A helical protein surface that mixes hydrophobic side chains, glycines and acidic residues poses a problem of both shape and chemistry: a binder has to cover the nonpolar atoms without leaving buried polar groups unpartnered. Here that surface belonged to an EthD domain-containing protein from Burkholderiales, and the binder was a 64-residue minibinder. All structures and outcomes were computational predictions, with nothing measured by experiment.

Target sequence: MFKIIYCIRKKAGLTREQFLSHWLGVHGPIVVENQAVLRIARYVQTAPLEHDFSARVERRGVLDPAYDGVAELYWADETDFRHAFADGEALRIQKILADDERNFVDHAGSARWISREIVAVPCAPTR

Starting binder sequence: NLSRFERALKKAKRYHRRVKKDLKENGADPKLLRTFDAGFREYLKKLRKRFRKEDKLDDDDDKQ

Predicted complex (target, then binder):
């Protein structure tokens, strides 16, 4: 699959709750509503957990400030990906999403890139 | 248009249920859950307003 990884830092002045509320409560539904126009095959939102193993995991190093969330957007192939960035209706939706991001994303402190997965260890069958 | 709005609303509510379940399983406190619900209510207001605008354009009494 063809994908974008989006590592997000929250806009200055937001609490974690305010960031997650907007990202998950307002922004996410816009993406889901427009999934067909954008030809998105999979959309995943993840955020760091508060966990007793966090210090152990983080011992190898952490960013300062850390990312506040990661979005993963998937397309079945590059043709569908290119459609999302070329089609007039898709571009209109992309602008709506980019404008909404100004409410909760620090774009200068965030990173996104295009990739394909290299599956070194495939998922095990579910029991 | 009624069918389109109902599908959009159903899809939005399904998203809300999934995300709220995941937030609870990830240990979100009650304040985060309430704030998420408030954000989602704002999205729903925008959704309803958009479809009401379309209904008014389609519901032209001069043509009836």
């Amino acid at each position: 699959m063809f994908k974008i990884i989006y590592c997000i830092r929250k806009k200055a002045g937001l609490t974690r709750e305010q960031f997650l509320s907007h990202w998950l409560g307002v922004h996410g539904p816009i993406v889901v509503e427009n999934q067909a126009v954008l030809r998105i095959a999979r959309y995943v939102q993840t955020a760091p957990l508060e966990h007793d193993f966090s210090a152990r995991v983080e011992r190898r190093g952490v960013l300062d400030p850390a990312y506040d969330g990661v979005a993963e957007l998937y397309w079945a192939d590059e043709t569908d990906f290119r459609h999302a960035f070329a089609d007039g209706e898709a571009l209109r939706i992309q602008k709506i999403l980019a404008d909404d991001e100004r409410n909760f994303v620090d774009h200068a402190g965030s990173a996104r890139w295009i990739s394909r997965e290299i599956v070194a260890v495939p998922c095990a069958p579910t029991r | 248009n009624l069918s389109r709005f109902e599908r959009a609303l159903k899809k939005a509510k399904r998203y809300h249920r999934r995300v709220k379940k995941d937030l609870k399983e990830n240990g979100a406190d009650p304040k985060l859950l309430r704030t998420f619900d408030a954000g989602f209510r704002e999205y729903l207001k925008k959704l309803r307003k958009r479809f009401r605008k379309e209904d008014k354009l389609d519901d032209d009494d001069d043509k009836q």

The binder presented two helices. On the first, Tyr15 lay against target Leu24, Gly28, Pro29 and Val32, and hydrogen-bonded to the target's Gln45 and Leu24 backbone. On the second, Leu32, Phe36, Phe40 and Tyr43 followed the target from Glu17 to Glu33, where binder Arg50 formed a salt bridge.

The first mutant combined L32M and K46Q, and predicted affinity rose, making it the current lead. Binder Met32 rested on target Glu17 and Leu20 as leucine had, while binder position 46 made no lasting contact with either side chain. Flexible methionine may have fitted more comfortably, but neither change was tested alone.

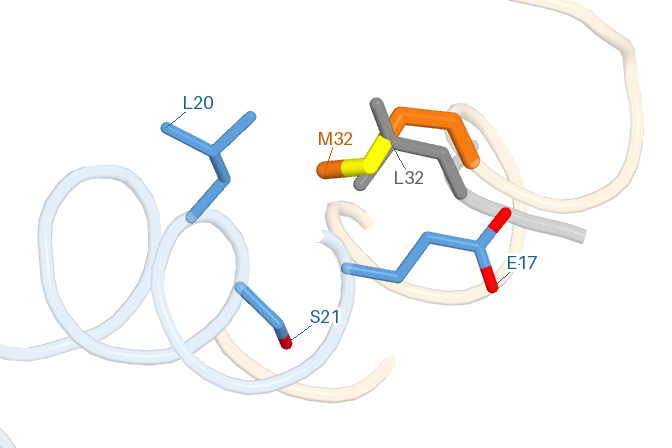
L32M beside target Glu17, Leu20 and Ser21, with the old side chain gray, the new one orange and target residues blue. Dashes in these pictures mark polar contacts in a single prediction; the description keeps to bonds found in a majority of the models.

Y15L scored far below the current lead. Binder Tyr15 had supplied both a broad ring for packing and hydrogen bonds to target Leu24 and Gln45; with leucine, the binder could not be placed reliably. Hydrophobicity alone was apparently no substitute for tyrosine's reach, ring and hydroxyl.

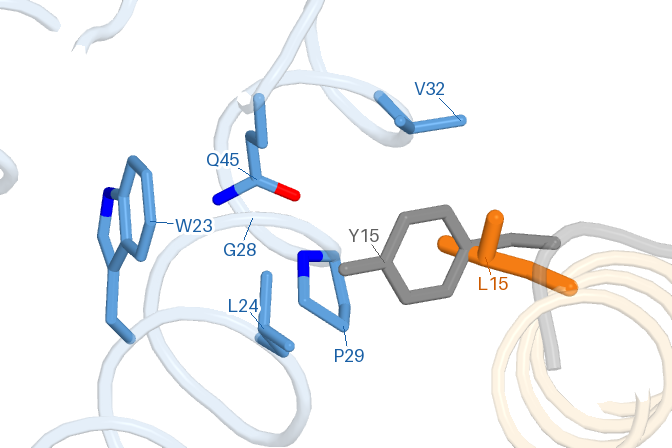
Y15L among target Leu24, Gly28, Pro29, Val32 and Gln45.

With Y15T, V19I, K31N and F40N together, predicted affinity fell sharply. Binder Thr15 lacked the tyrosine's hydrogen bonds, and binder position 19 moved from target Leu24 to Pro29 and Val32, suggesting that the first helix had slid. Binder Asn40 gave up the packing on target Pro29, and binder Asn26 left target Leu49. A new hydrogen bond from binder Asn31 to target Glu17 evidently did not compensate.

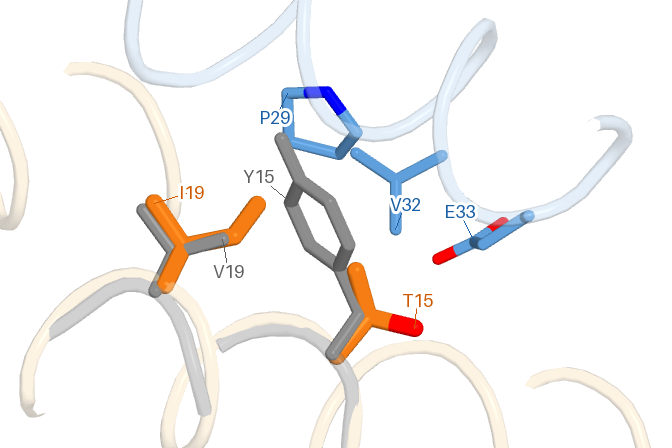
Y15T and V19I near target Pro29, Val32 and Glu33, with the old binder laid onto the new pose.

The mutant carrying Y15F, F36Y, G39D and Y43S was far inferior by the score, and no dependable binding arrangement emerged. It removed the hydroxyl of binder Tyr15 and the ring of binder Tyr43, while adding polar groups near target Gly25. Any of these could have contributed.

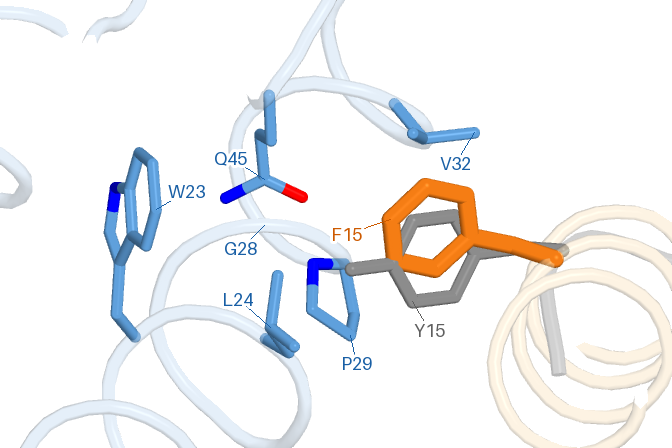
Y15F with target Leu24, Pro29, Val32 and Gln45.

G39A raised predicted affinity greatly and was carried into the current lead. On the binder's second helix, Gly39 had only grazed target Ser21, Gly25 and Val26, whereas alanine packed against Ser21 and Gly25. The backbone hydrogen bond to target Ser21 also passed from binder Thr35 to Phe36. A target glycine leaves a shallow hollow that the added methyl probably filled, and alanine also favors helix formation more than glycine does.

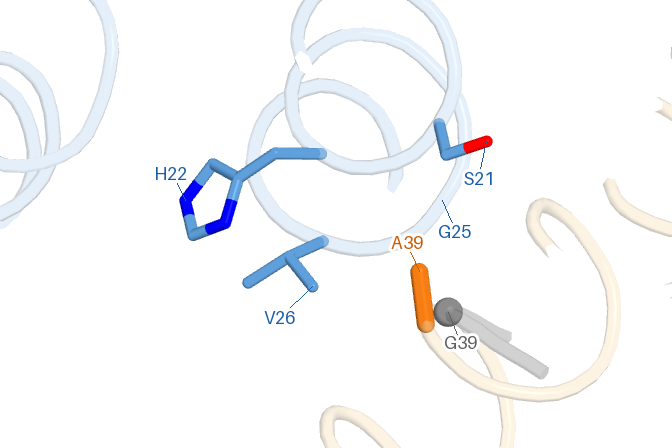
G39A opposite target Ser21, His22, Gly25 and Val26.

Next came D22E, T35D, L47A and K49A, which together scored above the current lead and were all kept. Binder positions 22 and 49 had no persistent target partner, Asp35 loosened its contact with target Ser21, and position 47 still only brushed target Glu33. Elsewhere, binder Ala8 gained packing on target Glu33, and binder Tyr43 on target Val26 and Glu33. Meanwhile binder Lys11 lost its hold on target Val32, and binder Tyr15 its packing on target Leu24. The benefit may have come from this resettling, although no single change could be credited.

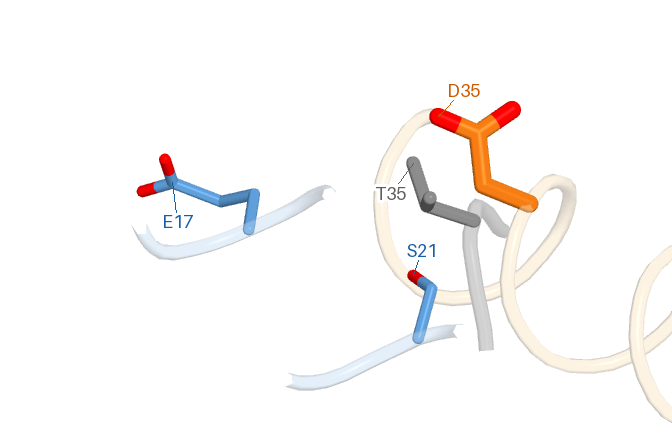
T35D near target Glu17 and Ser21.

E6R left predicted affinity about the same and was not kept. Neither glutamate nor arginine at this first-helix position engaged the target consistently, which probably explains why a charge reversal mattered so little.

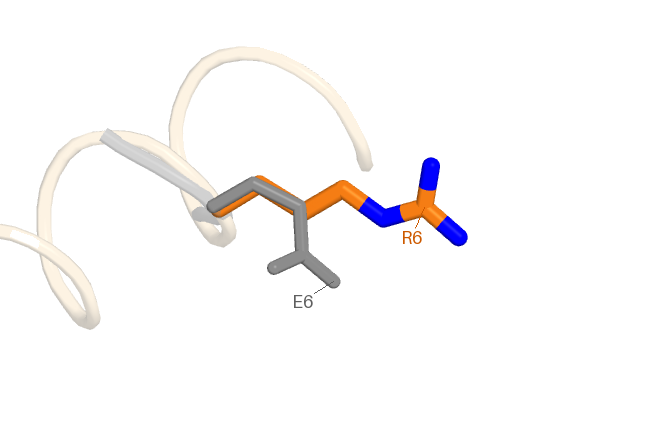
E6R, with no target residue near enough to be drawn.

F36R was inferior to the current lead by the score. Binder Phe36 had covered target Leu24 and Gly25; arginine still touched Leu24 and hydrogen-bonded to its backbone, but no longer packed on Gly25. A flat ring can lie closely over a glycine, and the new hydrogen bond seemed a poor exchange for that fit.

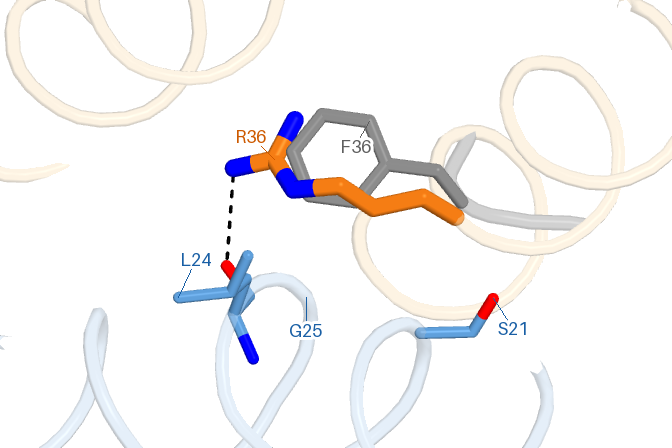
F36R beside target Ser21, Leu24 and Gly25.

R4T scored level with the current lead, which stayed in place. Binder Arg4 had just reached target Val37 and Glu89, and threonine made no sustained contact. Such glancing contacts at the rim apparently contributed little.

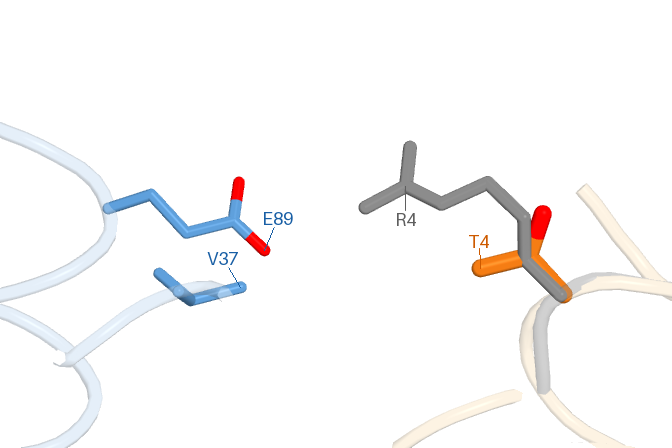
R4T with target Val37 and Glu89.

After A8R, predicted affinity was essentially unchanged, and alanine was retained. Binder Arg8 kept the packing on target Glu33 and added a salt bridge, but binder Tyr43 stopped packing on that glutamate. Gain and loss may have cancelled, and exposed salt bridges often add little because water competes for both charges.

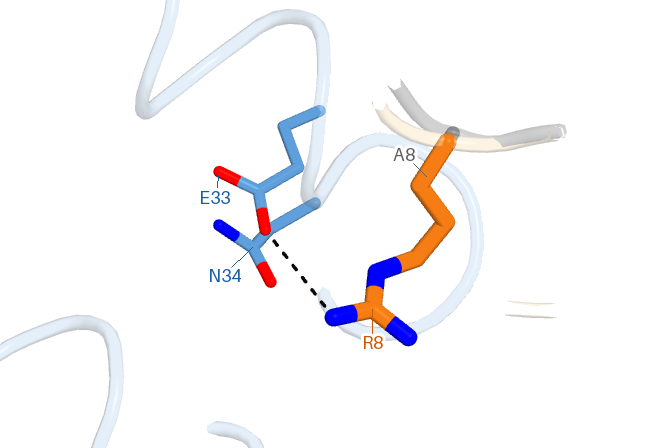
A8R next to target Glu33 and Asn34.

Pairing Y15K with Y43L sent predicted affinity far down and left the binder's placement uncertain. The two binder tyrosines had both packed on target Pro29, with Tyr15 hydrogen-bonding to target Leu24 and Gln45, and Tyr43 to target Glu33. Neither replacement offered a ring with a polar tip, though their separate costs were unresolved.

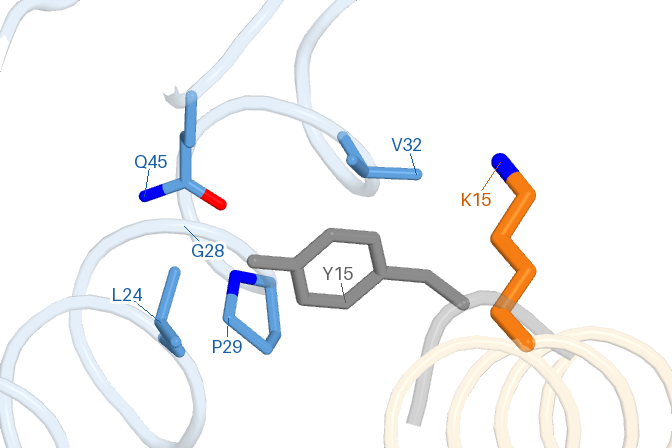
Y15K among target Leu24, Gly28, Pro29, Val32 and Gln45.

A39F with A47T scored far below the current lead. Binder Ala39 had sat on target Gly25, whereas phenylalanine lay on target Ser21, His22 and Val26 instead. Binder position 47 remained at the fringe of target Glu33. The ring was probably too large for the hollow between the helices, although threonine, a poorer helix former than alanine, may have shared responsibility.

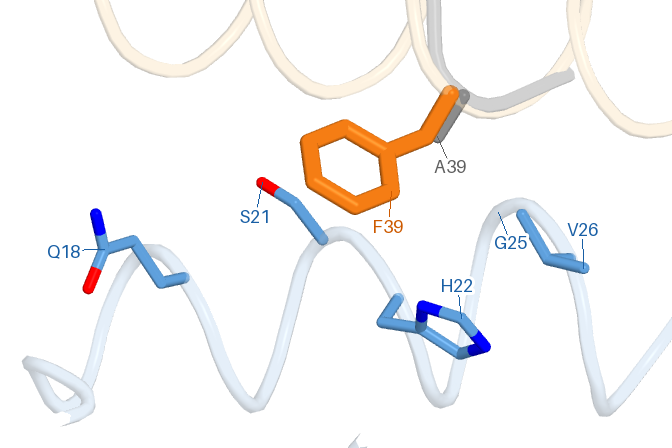
A39F facing target Ser21, His22, Gly25 and Val26.

For L23F plus Y43R, predicted affinity dropped steeply, and the modelled complex was unreliable. Binder Leu23 had scarcely met target Leu24, while binder Tyr43 had spread over target Val26, Pro29, Ile30 and Glu33. Losing the tyrosine was therefore the likelier cause, even though arginine could in principle pair with the glutamate.

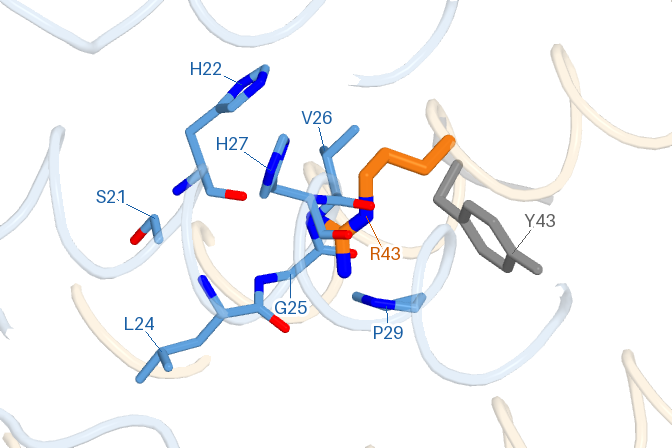
Y43R laid onto the earlier design's pose, near target Gly25, Val26, His27 and Pro29.

A mutant with L23F, F40Y, Y43K and A47M was much inferior by the score and had no well-defined position on the target. Binder Phe40 and Tyr43 had both rested on target Pro29, whereas binder positions 23 and 47 had been peripheral. Disturbing the aromatic cover of that proline was a plausible but unisolated cause.

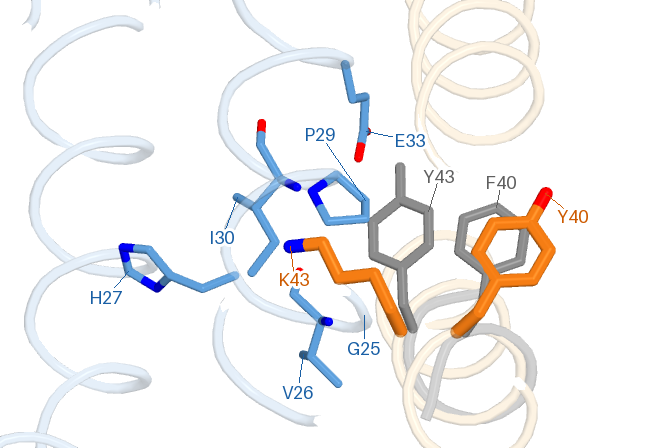
Y43K and F40Y laid onto the earlier design's pose, near target Gly25, Pro29, Ile30 and Glu33.

Y15K, M32I, D35F and A39G together lowered predicted affinity greatly, yielding no trustworthy complex. The binder lost both the tyrosine that reached target Gln45 and the methyl over target Gly25. Earlier single changes had shown that each mattered, so little could be inferred about binder Ile32 or Phe35.

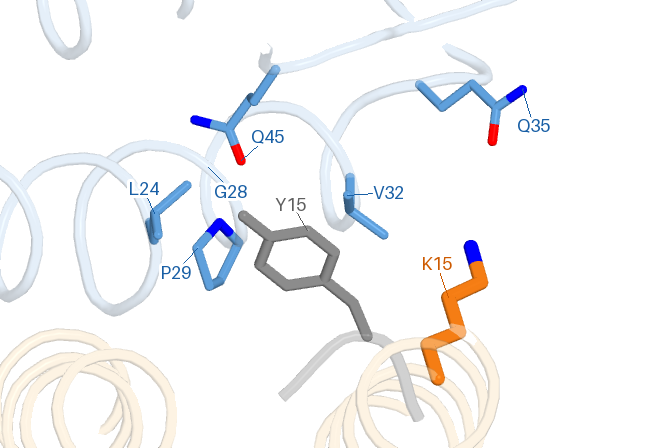
Y15K with target Leu24, Pro29, Val32, Gln35 and Gln45.

The combination of A8K and K11A roughly tied with the current lead and was set aside. Binder Lys8 preserved the packing on target Glu33 and added a hydrogen bond to target Asn34, while binder position 11 only skimmed target Val32 before and after. Again, an extra polar contact at the edge brought no evident benefit.

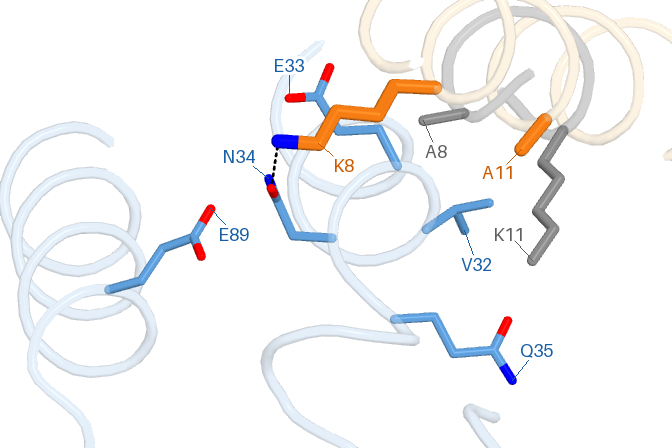
A8K and K11A near target Val32, Glu33 and Asn34.

With F40L, predicted affinity fell. Binder Phe40 had packed against target Pro29, but leucine merely grazed target Gly25. Although binder Lys11 regained packing on target Val32, binder Tyr15 lost its hydrogen bond to the target's Leu24 backbone. The longer ring may thus have helped to seat the other helix as well.

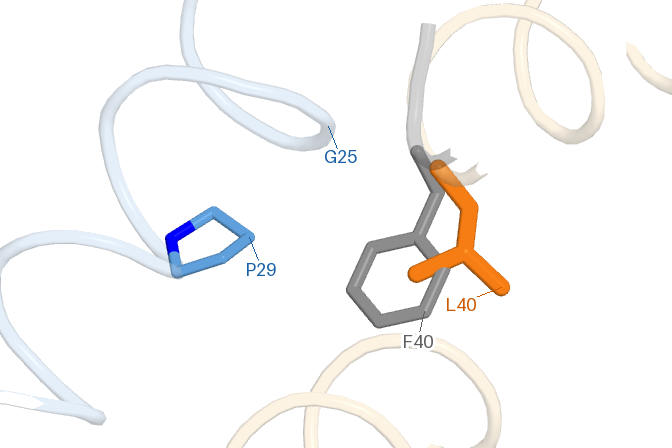
F40L beside target Gly25 and Pro29.

D35G with A39G scored below the current lead. Binder position 35 stayed marginal to target Ser21, while position 39 went from packing on target Gly25 to faint contact with Gly25 and Val26. This agreed with the earlier gain from alanine, though two glycines could also have loosened the helix.

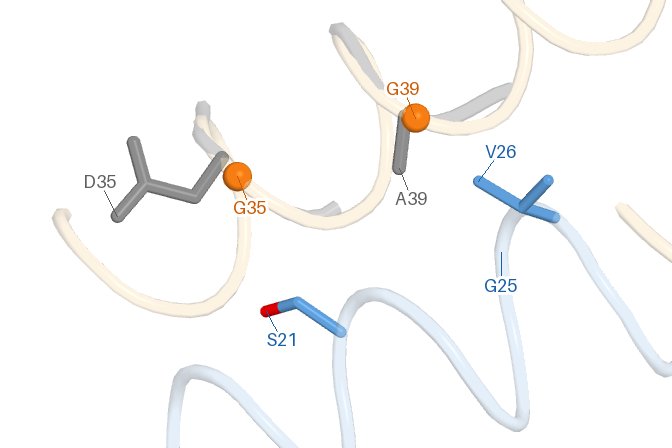
A39G and D35G opposite target Ser21, Gly25 and Val26.

The V19L and M32Y mutant proved inferior by the score. Binder Leu19 still lay on target Leu24, but binder Tyr32 traded target Leu20 for Ser21 while keeping Glu17. The backbone of binder Asp35 gained a hydrogen bond to target Ser21, and binder Tyr15 lost its bond to target Leu24. Added bulk at either position may have nudged the binder from its seat.

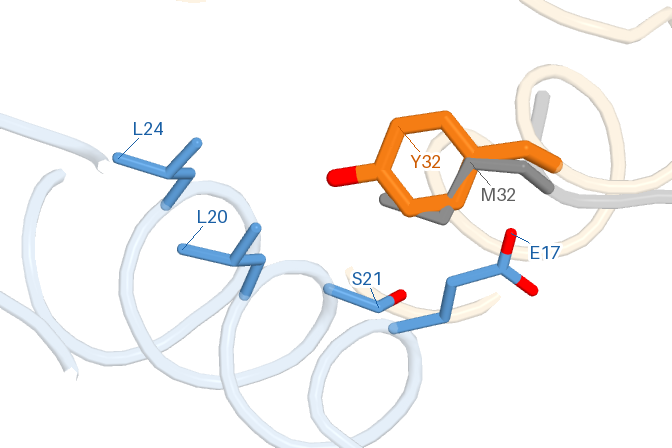
M32Y among target Glu17, Leu20, Ser21 and Leu24.

The best design overall carried D22E, L32M, T35D, G39A, K46Q, L47A and K49A. It scored far above the starting binder, and its interface was predicted with confidence.

Final binder sequence: NLSRFERALKKAKRYHRRVKKELKENGADPKMLRDFDAAFREYLKQARARFRKEDKLDDDDDKQ

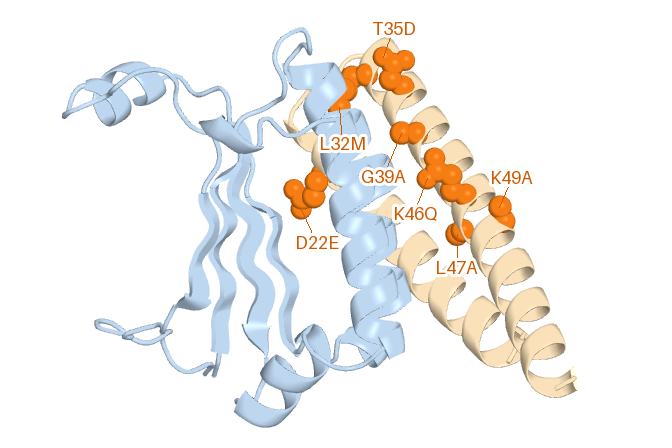
The whole final complex, with the target pale blue, the binder pale orange and side chains that differ from the start as orange spheres.

For this target, the predictions favored aromatic rings laid over its helix from Leu24 to Glu33. On the binder, that meant tyrosine at position 15, reaching target Gln45 and the Leu24 backbone, and phenylalanines at 36 and 40, covering target Gly25 and Pro29. Binder Tyr43 also appeared important, though it was only replaced alongside other changes. Binder position 39 did best with alanine, enough to meet target Gly25 without crowding it. Binder Val19 and Met32 supplied flanking packing, and Arg50, never varied, paired with target Glu33.

Binder positions 4, 6, 8 and 11 tolerated the changes tried, but extra polar contacts there earned nothing appreciable. The predictions favored keeping the central rings and their close fit, and avoiding smaller or charged replacements for them, as well as glycine or a bulky ring at binder position 39.